# Editing a minibinder against a Legionella DUF3757 protein

The target was a DUF3757 domain-containing protein from Legionella.

Target sequence: MCNWDRIIGLALMGFSAFLQAKTYIPQCPKEINTLERIQTSPDGWETLSGIKNNYLGNVSFYSGHPKGQASLKPNRINKKKAEWKFSPHDTIYIVCHYNQTGIELTQQLPQKTKGCTVIFNPNAKGPYGFLPQKITCNQ

Starting binder: MSLLDRIREARENGSVVLGVARKELPDGTVEYHVSRYGFDDDIDEWIDNDEPVKVPLEELLELRAAVR

The predicted pose of the binder on its target:
């Protein structure tokens, strides 16, 4: 009945053995489908609604909800990749941007996310720059 | 030349990435401090224009539309 301190110490040493960076891949859909319509038809005009396929054009990261507008500048960016390192106090949202639409997709990243990298296709450019090819994050 | 004009010009010459720092003042007002990277197609390189400019929210939304 005298091994409680040893059991606690062994458990802590066991948890230390599992501390390692984990990589995961947040998914921005490569394409979304949108239906365009005018909010209010001008007097004397008929509107014709449009259907579009919108392709992923950019990826960004925000400190806090994207409605707060705090889009993070990459710590490093070149034609091959962009890298972000996050403060441990930040709650990070990924934002997926699509060509020819203002519609964006967002989700909150896990709170323990330490950074993300977006790998570009250096041979493919859109209006936002080189097209994102792969997104990786680490914890 | 306004920040919006500079961004439109840079966008015509390449891609632009905006960084936005949100600052809430003690009286509850919010400031947006905008900085940018611009991609220079001639030298194939991102240029860091690291001097932030304070803009109101309405103008920030115009800047984001211009970068798209």
């Amino acid at each position: 009945m005298c091994n409680w301190d040893r059991i606690i110490g062994l458990a802590l040493m066991g948890f230390s053995a599992f501390l390692q960076a984990k990589t995961y891949i947040p998914q921005c859909p490569k394409e979304i489908n949108t239906l365009e319509r005018i909010q209010t038809s001008p007097d004397g005009w008929e509107t014709l609604s449009g259907i579009k396929n919108n392709y992923l054009g950019n990826v960004s990261f925000y400190s806090g909800h994207p409605k707060g507008q705090a889009s993070l500048k990459p710590n490093r960016i070149n034609k091959k990749k962009a890298e972000w390192k996050f403060s441990p106090h930040d709650t990070i949202y990924i934002v997926c941007h699509y060509n020819q639409t203002g519609i964006e997709l967002t989700q909150q990243l896990p709170q323990k996310t330490k950074g993300c990298t977006v790998i570009f296709n250096p041979n493919a450019k859109g209006p936002y720059g080189f097209l994102p090819q792969k997104i990786t994050c680490n914890q | 030349m306004s920040l919006l004009d500079r961004i439109r010009e840079a966008r015509e010459n390449g891609s632009v990435v905006l960084g936005v720092a949100r600052k809430e003042l003690p009286d509850g007002t919010v400031e947006y401090h905008v900085s940018r990277y611009g991609f220079d197609d001639d030298i194939d390189e991102w240029i860091d224009n690291d001097e932030p400019v304070k803009v109101p929210l309405e103008e920030l939304l115009e800047l984001r539309a211009a970068v798209r």

Every structure and binding outcome described here was computed rather than measured.

## Round 1: V17→M

V17→M on the binder sent predicted binding far below that of the reference, meaning the best design so far, here the starting one. V17, on the binder's first strand, had only grazed the target's P74, and the variant could not be placed reliably on the target. Methionine is longer and more flexible than valine, but so light a contact did not explain the loss.

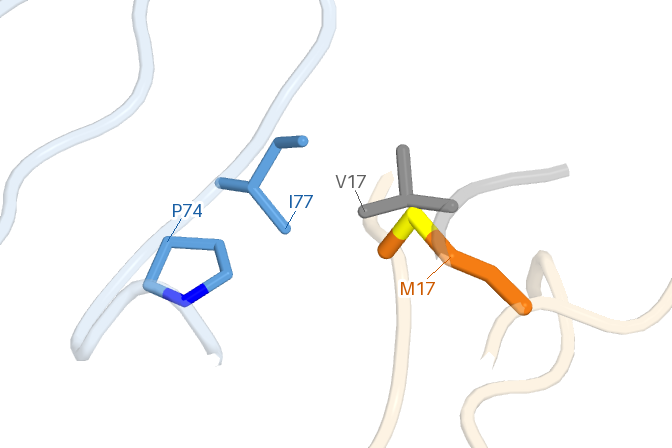
V17→M near target P74 and I77, with the old side chain in gray, the new one in orange and target residues in blue. Throughout, dashed lines are the polar contacts of just the one model drawn; the description keeps to bonds found in a majority of the models.

## Round 2: L18→Q + Y32→H + R64→F

Against the target, the L18→Q + Y32→H + R64→F form was predicted to perform far worse than the reference. R64, on the binder's second helix, had hydrogen-bonded to target Y62, Q69 and S71, which a phenylalanine side chain cannot do. On the binder's strands, L18 had brushed target S71 and Y32 had rested against target Q69. Losing the arginine's bonds was a plausible cause, though any of the edits could have contributed.

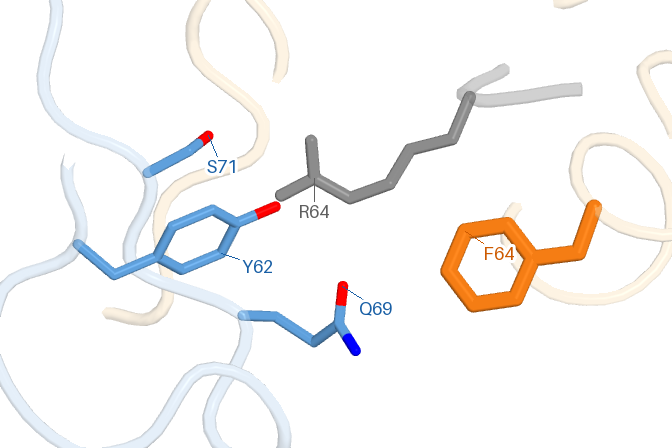
R64→F laid onto the reference pose, with target Y62, Q69 and S71.

## Round 3: Y32→Q + L57→A + R64→S

Computationally, the binder carrying Y32→Q + L57→A + R64→S bound much less favorably than the reference. All three original residues had met the target's Q69, Y32 from the second strand and the others from the second helix. Each replacement was smaller, and serine lacks arginine's reach. Together they may have left that target glutamine poorly supported, although no dependable pose emerged to show it.

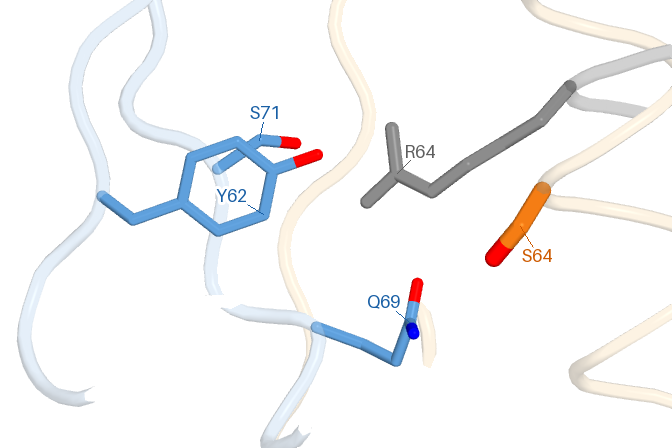
R64→S overlaid on the reference pose beside target Y62, Q69 and S71.

## Round 4: V17→Q

For the V17→Q variant, predicted affinity declined steeply from the reference, which remained the starting design. Glutamine put a longer, polar side chain on the first strand, where valine had skimmed the target's P74. An amide can form hydrogen bonds if it is positioned to meet a partner, but this variant's placement was uncertain, and the contacts left the decline unexplained.

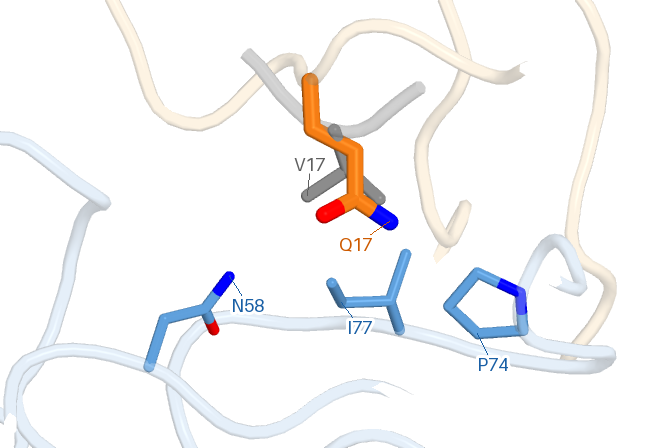
V17→Q laid onto the reference pose, with target N58, P74 and I77.

## Round 5: D41→S

Put simply, D41→S was predicted to make this binder stick less tightly than the reference. D41, in a binder loop, had formed a salt bridge with the target's K125. Serine is short and neutral, so it could not keep that pairing. Without a trustworthy model of the complex, however, it was unclear whether the charge mattered or serine simply suited the loop poorly.

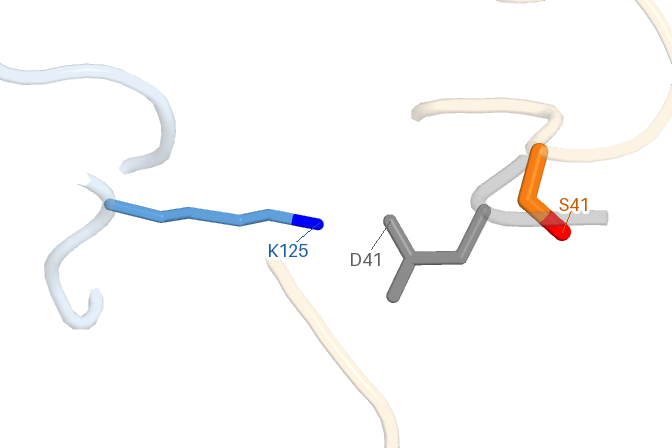
D41→S beside target K125.

## Round 6: V17→N

With V17→N on the binder, computed binding was down against the reference. Asparagine is close to valine in size, but polar and generally less at home in a strand. Valine's faint contact with target P74 offered little explanation, and the new side chain's contacts could not be established.

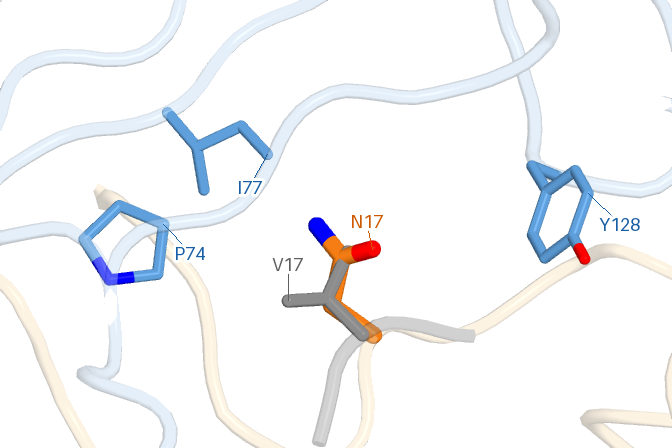
V17→N overlaid on the reference pose near target P74, I77 and Y128.

## Round 7: L60→M

The L60→M form performed far worse against the target than the reference in the predictions. L60, on the binder's second helix, had leaned on target Q69. Methionine kept the hydrophobic character but traded a compact branch for a flexible chain, and no clear binding position was found. Leucine's shape may have mattered here as well as its greasiness.

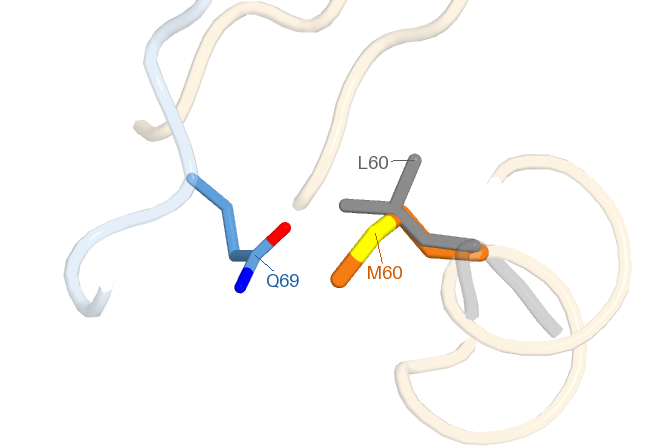
L60→M laid onto the reference pose beside target Q69.

## Round 8: R11→D + Y37→W + R64→I

Computationally, the binder carrying R11→D + Y37→W + R64→I bound far less favorably than the reference. R11, on the binder's first helix, had lain against target P127 and donated a hydrogen bond to its backbone, a role aspartate cannot fill. Binder Y37, on the second strand, had fitted against target K73, P74 and I77, where tryptophan may have been too bulky. Isoleucine also removed the polar group that had reached target Y62, Q69 and S71. These possible costs could not be separated.

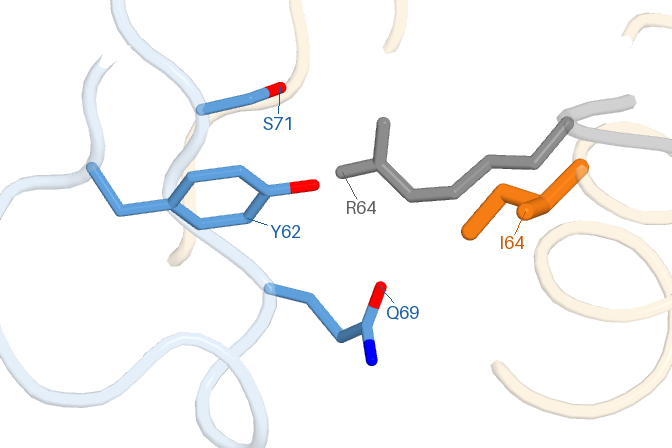
R64→I superimposed on the reference pose, with target Y62, Q69 and S71.

## Round 9: R11→Y + Y37→F + F39→Q

For the R11→Y + Y37→F + F39→Q variant, modelled affinity fell far below the reference. At binder position 37, phenylalanine kept the ring but lacked the hydroxyl, the likely source of a hydrogen bond to the target's P74 backbone. Further along the second strand, glutamine replaced a ring that had nestled among target K79, K125 and F130. The arginine that had met target P127 was gone too. Poorer packing and lost hydrogen bonds were both possible causes, with no reliable pose to distinguish them.

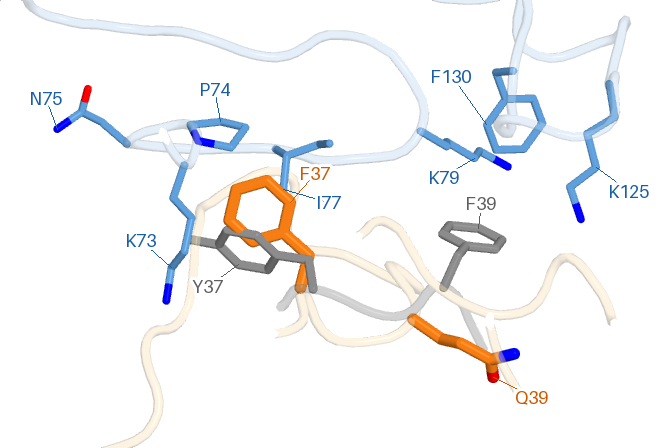
F39→Q and Y37→F laid onto the reference pose, with target K73, P74, N75, I77, K79, K125 and F130.

## Round 10: G19→L + D50→N + R64→W

In short, G19→L + D50→N + R64→W was expected to make the binder hold on much less tightly than the reference. G19, on the binder's first strand, had lightly touched target S71 and K73, so leucine may have crowded them. Asparagine removed the loop charge that had paired with target K73, while rigid tryptophan was unlikely to reproduce arginine's bonds to target Y62, Q69 and S71. No single edit could be blamed.

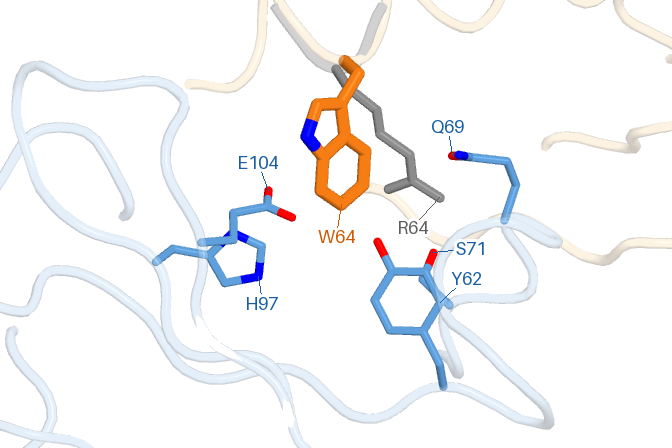
R64→W overlaid on the reference pose among target Y62, Q69, S71, H97 and E104.

## Round 11: L60→Y

L60→Y on the binder brought predicted binding down sharply from the reference. A broad aromatic ring replaced the helix leucine that had sat against target Q69, and the complex could not be modelled with confidence. Taken with the methionine result, this suggested a spot with little tolerance for longer or differently shaped side chains.

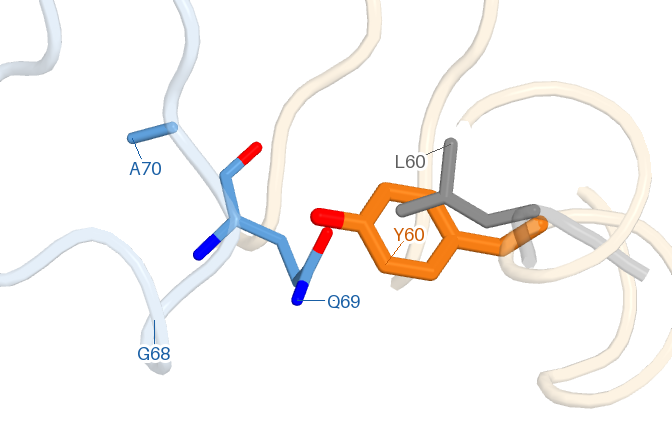
L60→Y laid onto the reference pose near target G68, Q69 and A70.

## Round 12: W46→L

Against the target, the W46→L form was computed to fare far worse than the reference. W46, on the binder's third strand, had covered target I77 and N78 and hydrogen-bonded to the latter's backbone. Leucine has neither tryptophan's wide face nor its ring NH. Because this edit came alone, it pointed to the tryptophan itself, though not to which of its features mattered more.

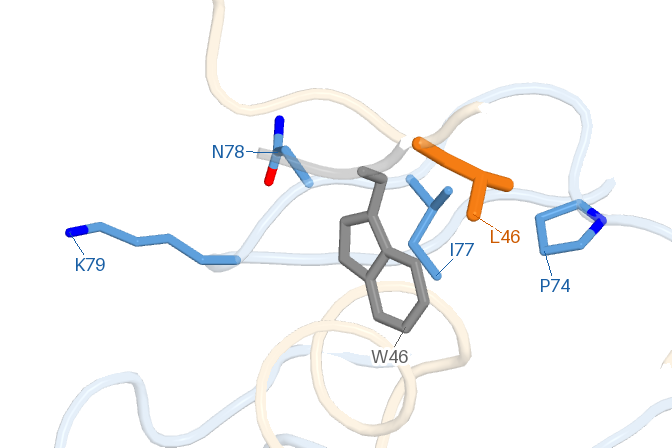
W46→L overlaid on the reference pose, with target P74, I77, N78 and K79.

## Round 13: W46→E + L57→A + L60→M

In the calculations, the binder carrying W46→E + L57→A + L60→M bound very unfavorably compared with the reference. Glutamate took away the aromatic surface facing target I77 and N78, and the helix edits altered leucines that had touched target Q69. Both patches may have suffered, since replacing the tryptophan and introducing this methionine had each been costly alone.

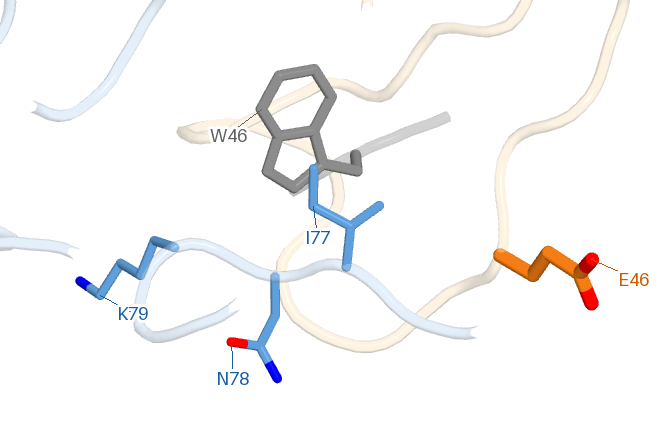
W46→E laid onto the reference pose beside target I77, N78 and K79.

## Round 14: R11→N + F39→Y + R64→I

For the R11→N + F39→Y + R64→I variant, expected affinity dropped far below the reference, still the starting design. The edits shortened the side chain facing target P127, added a hydroxyl to the ring beside target F130, and removed the arginine bonded to target Y62, Q69 and S71. Every variant lacking binder R64 had fared badly, which suggested that it mattered, but it was never changed alone.

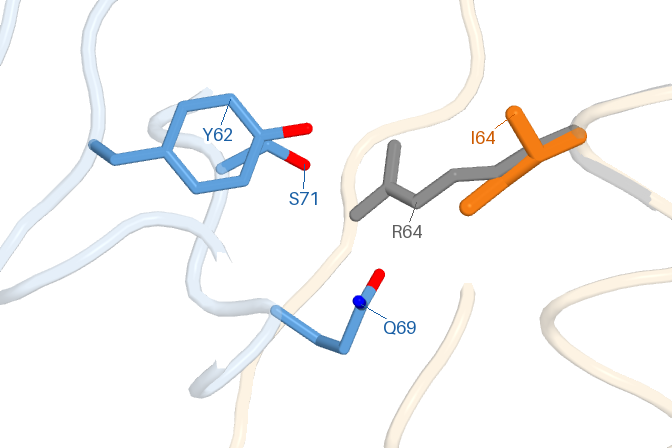
R64→I overlaid on the reference pose near target Y62, Q69 and S71.

## Round 15: D41→N

Put simply, D41→N was predicted to make this binder stick far more tightly than the reference, and the variant became the new reference. The binder's loop residue gave up its salt bridge with target K125 and now only brushed it. Binder D44, on the third strand, formed a salt bridge with that lysine instead, while binder L57 stopped resting on target Q69.

Neutralizing the loop may have let the lysine settle with a better-placed partner. Yet serine had removed the same charge and done worse, so asparagine probably offered something more, perhaps by preserving aspartate's shape in the loop.

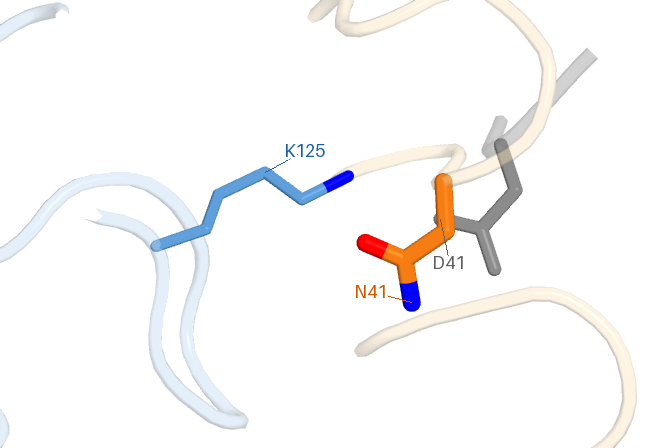
D41→N beside target K125, with the old binder laid onto the new pose.

## Round 16: R36→Y

With R36→Y on the binder, predicted binding was up against the reference, and the edit was carried forward alongside D41→N. R36, on the second strand, had made no lasting contact with the target, whereas tyrosine just reached the target's K73. So slight a touch hardly explained the gain. Removing a positive charge near a lysine-rich surface may have helped, as may tyrosine's liking for strands.

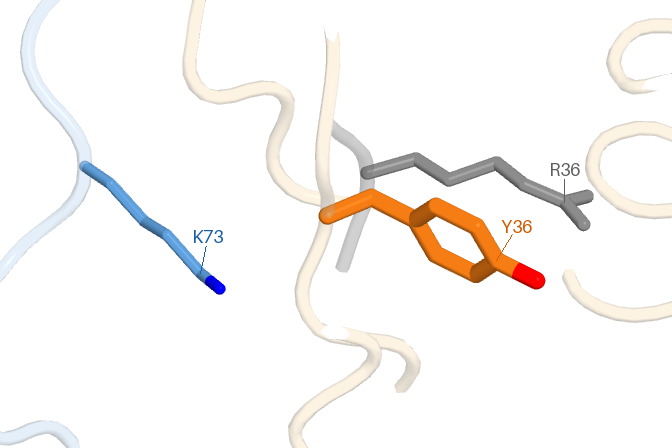
R36→Y beside target K73.

## Round 17: V17→Q + G38→A + P56→T

Against the target, the V17→Q + G38→A + P56→T form was predicted to perform better than the reference, and all three edits were kept. Binder V17 had by now settled against target P74, and glutamine exchanged that packing for a hydrogen bond to target N58. Binder positions 38, on the second strand, and 56, in a loop, had no consistent target contact before or after. Binder R22 lost its contact with target G68.

V17→Q alone had done far worse in round 4, so its effect probably depended on its surroundings. The two accompanying edits, or the two adopted earlier, may have helped position the glutamine, but the gain could not be credited to any one change.

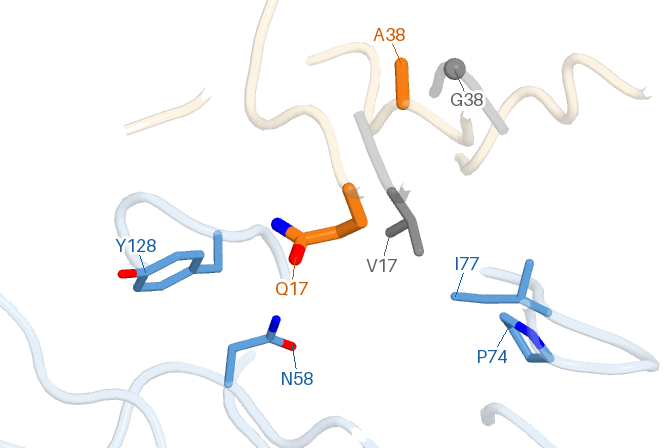
V17→Q and G38→A, with target N58, P74, I77 and Y128.

## The final design

The best design overall carried V17→Q + R36→Y + G38→A + D41→N + P56→T. It was predicted to bind far better than the starting design, and its interface was modelled with confidence.

Final binder: MSLLDRIREARENGSVQLGVARKELPDGTVEYHVSYYAFDNDIDEWIDNDEPVKVTLEELLELRAAVR

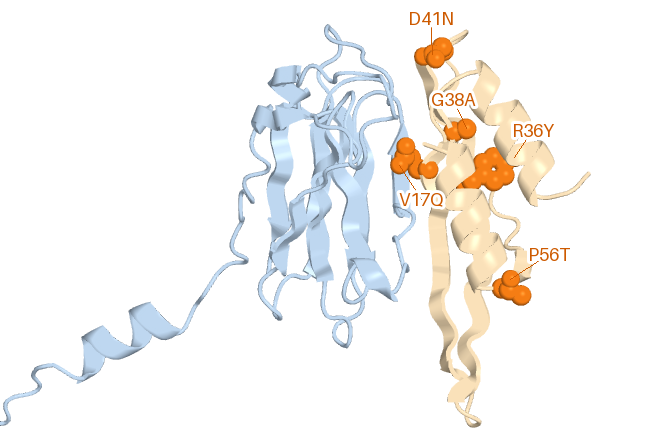
The whole final complex, with the target in pale blue, the binder in pale orange and side chains that differ from the start as orange spheres.

## What this target wants from a binder

The predictions favored a binder that laid a strand along the target and backed it with aromatic side chains. In the final model, binder L18 and V20 hydrogen-bonded through their backbones to target S71. Binder Y37 met target K73, P74 and I77, binder F39 met target K125, G129 and F130, and binder W46 covered target I77 and N78. Of those rings, only the tryptophan was tested alone. On the binder's second helix, the favored residues were leucine at 60, against target Q69, and arginine at 64, hydrogen-bonding to target Q69 and S71.

For charge, placement seemed to count most. The preferred design paired binder D48 and D50 with target K73, and binder D44 with target K125, while carrying neutral asparagine at 41 and tyrosine at 36. Glutamine at binder position 17 reached target N58, but was favored only in the company of the other retained edits.

The predictions argued against leucine at binder position 46, methionine or tyrosine at 60, serine at 41, and the lone swaps tried at 17 in the starting design. They also disfavored every combination that replaced binder R11, Y37, F39 or R64, although those positions' individual contributions remained uncertain.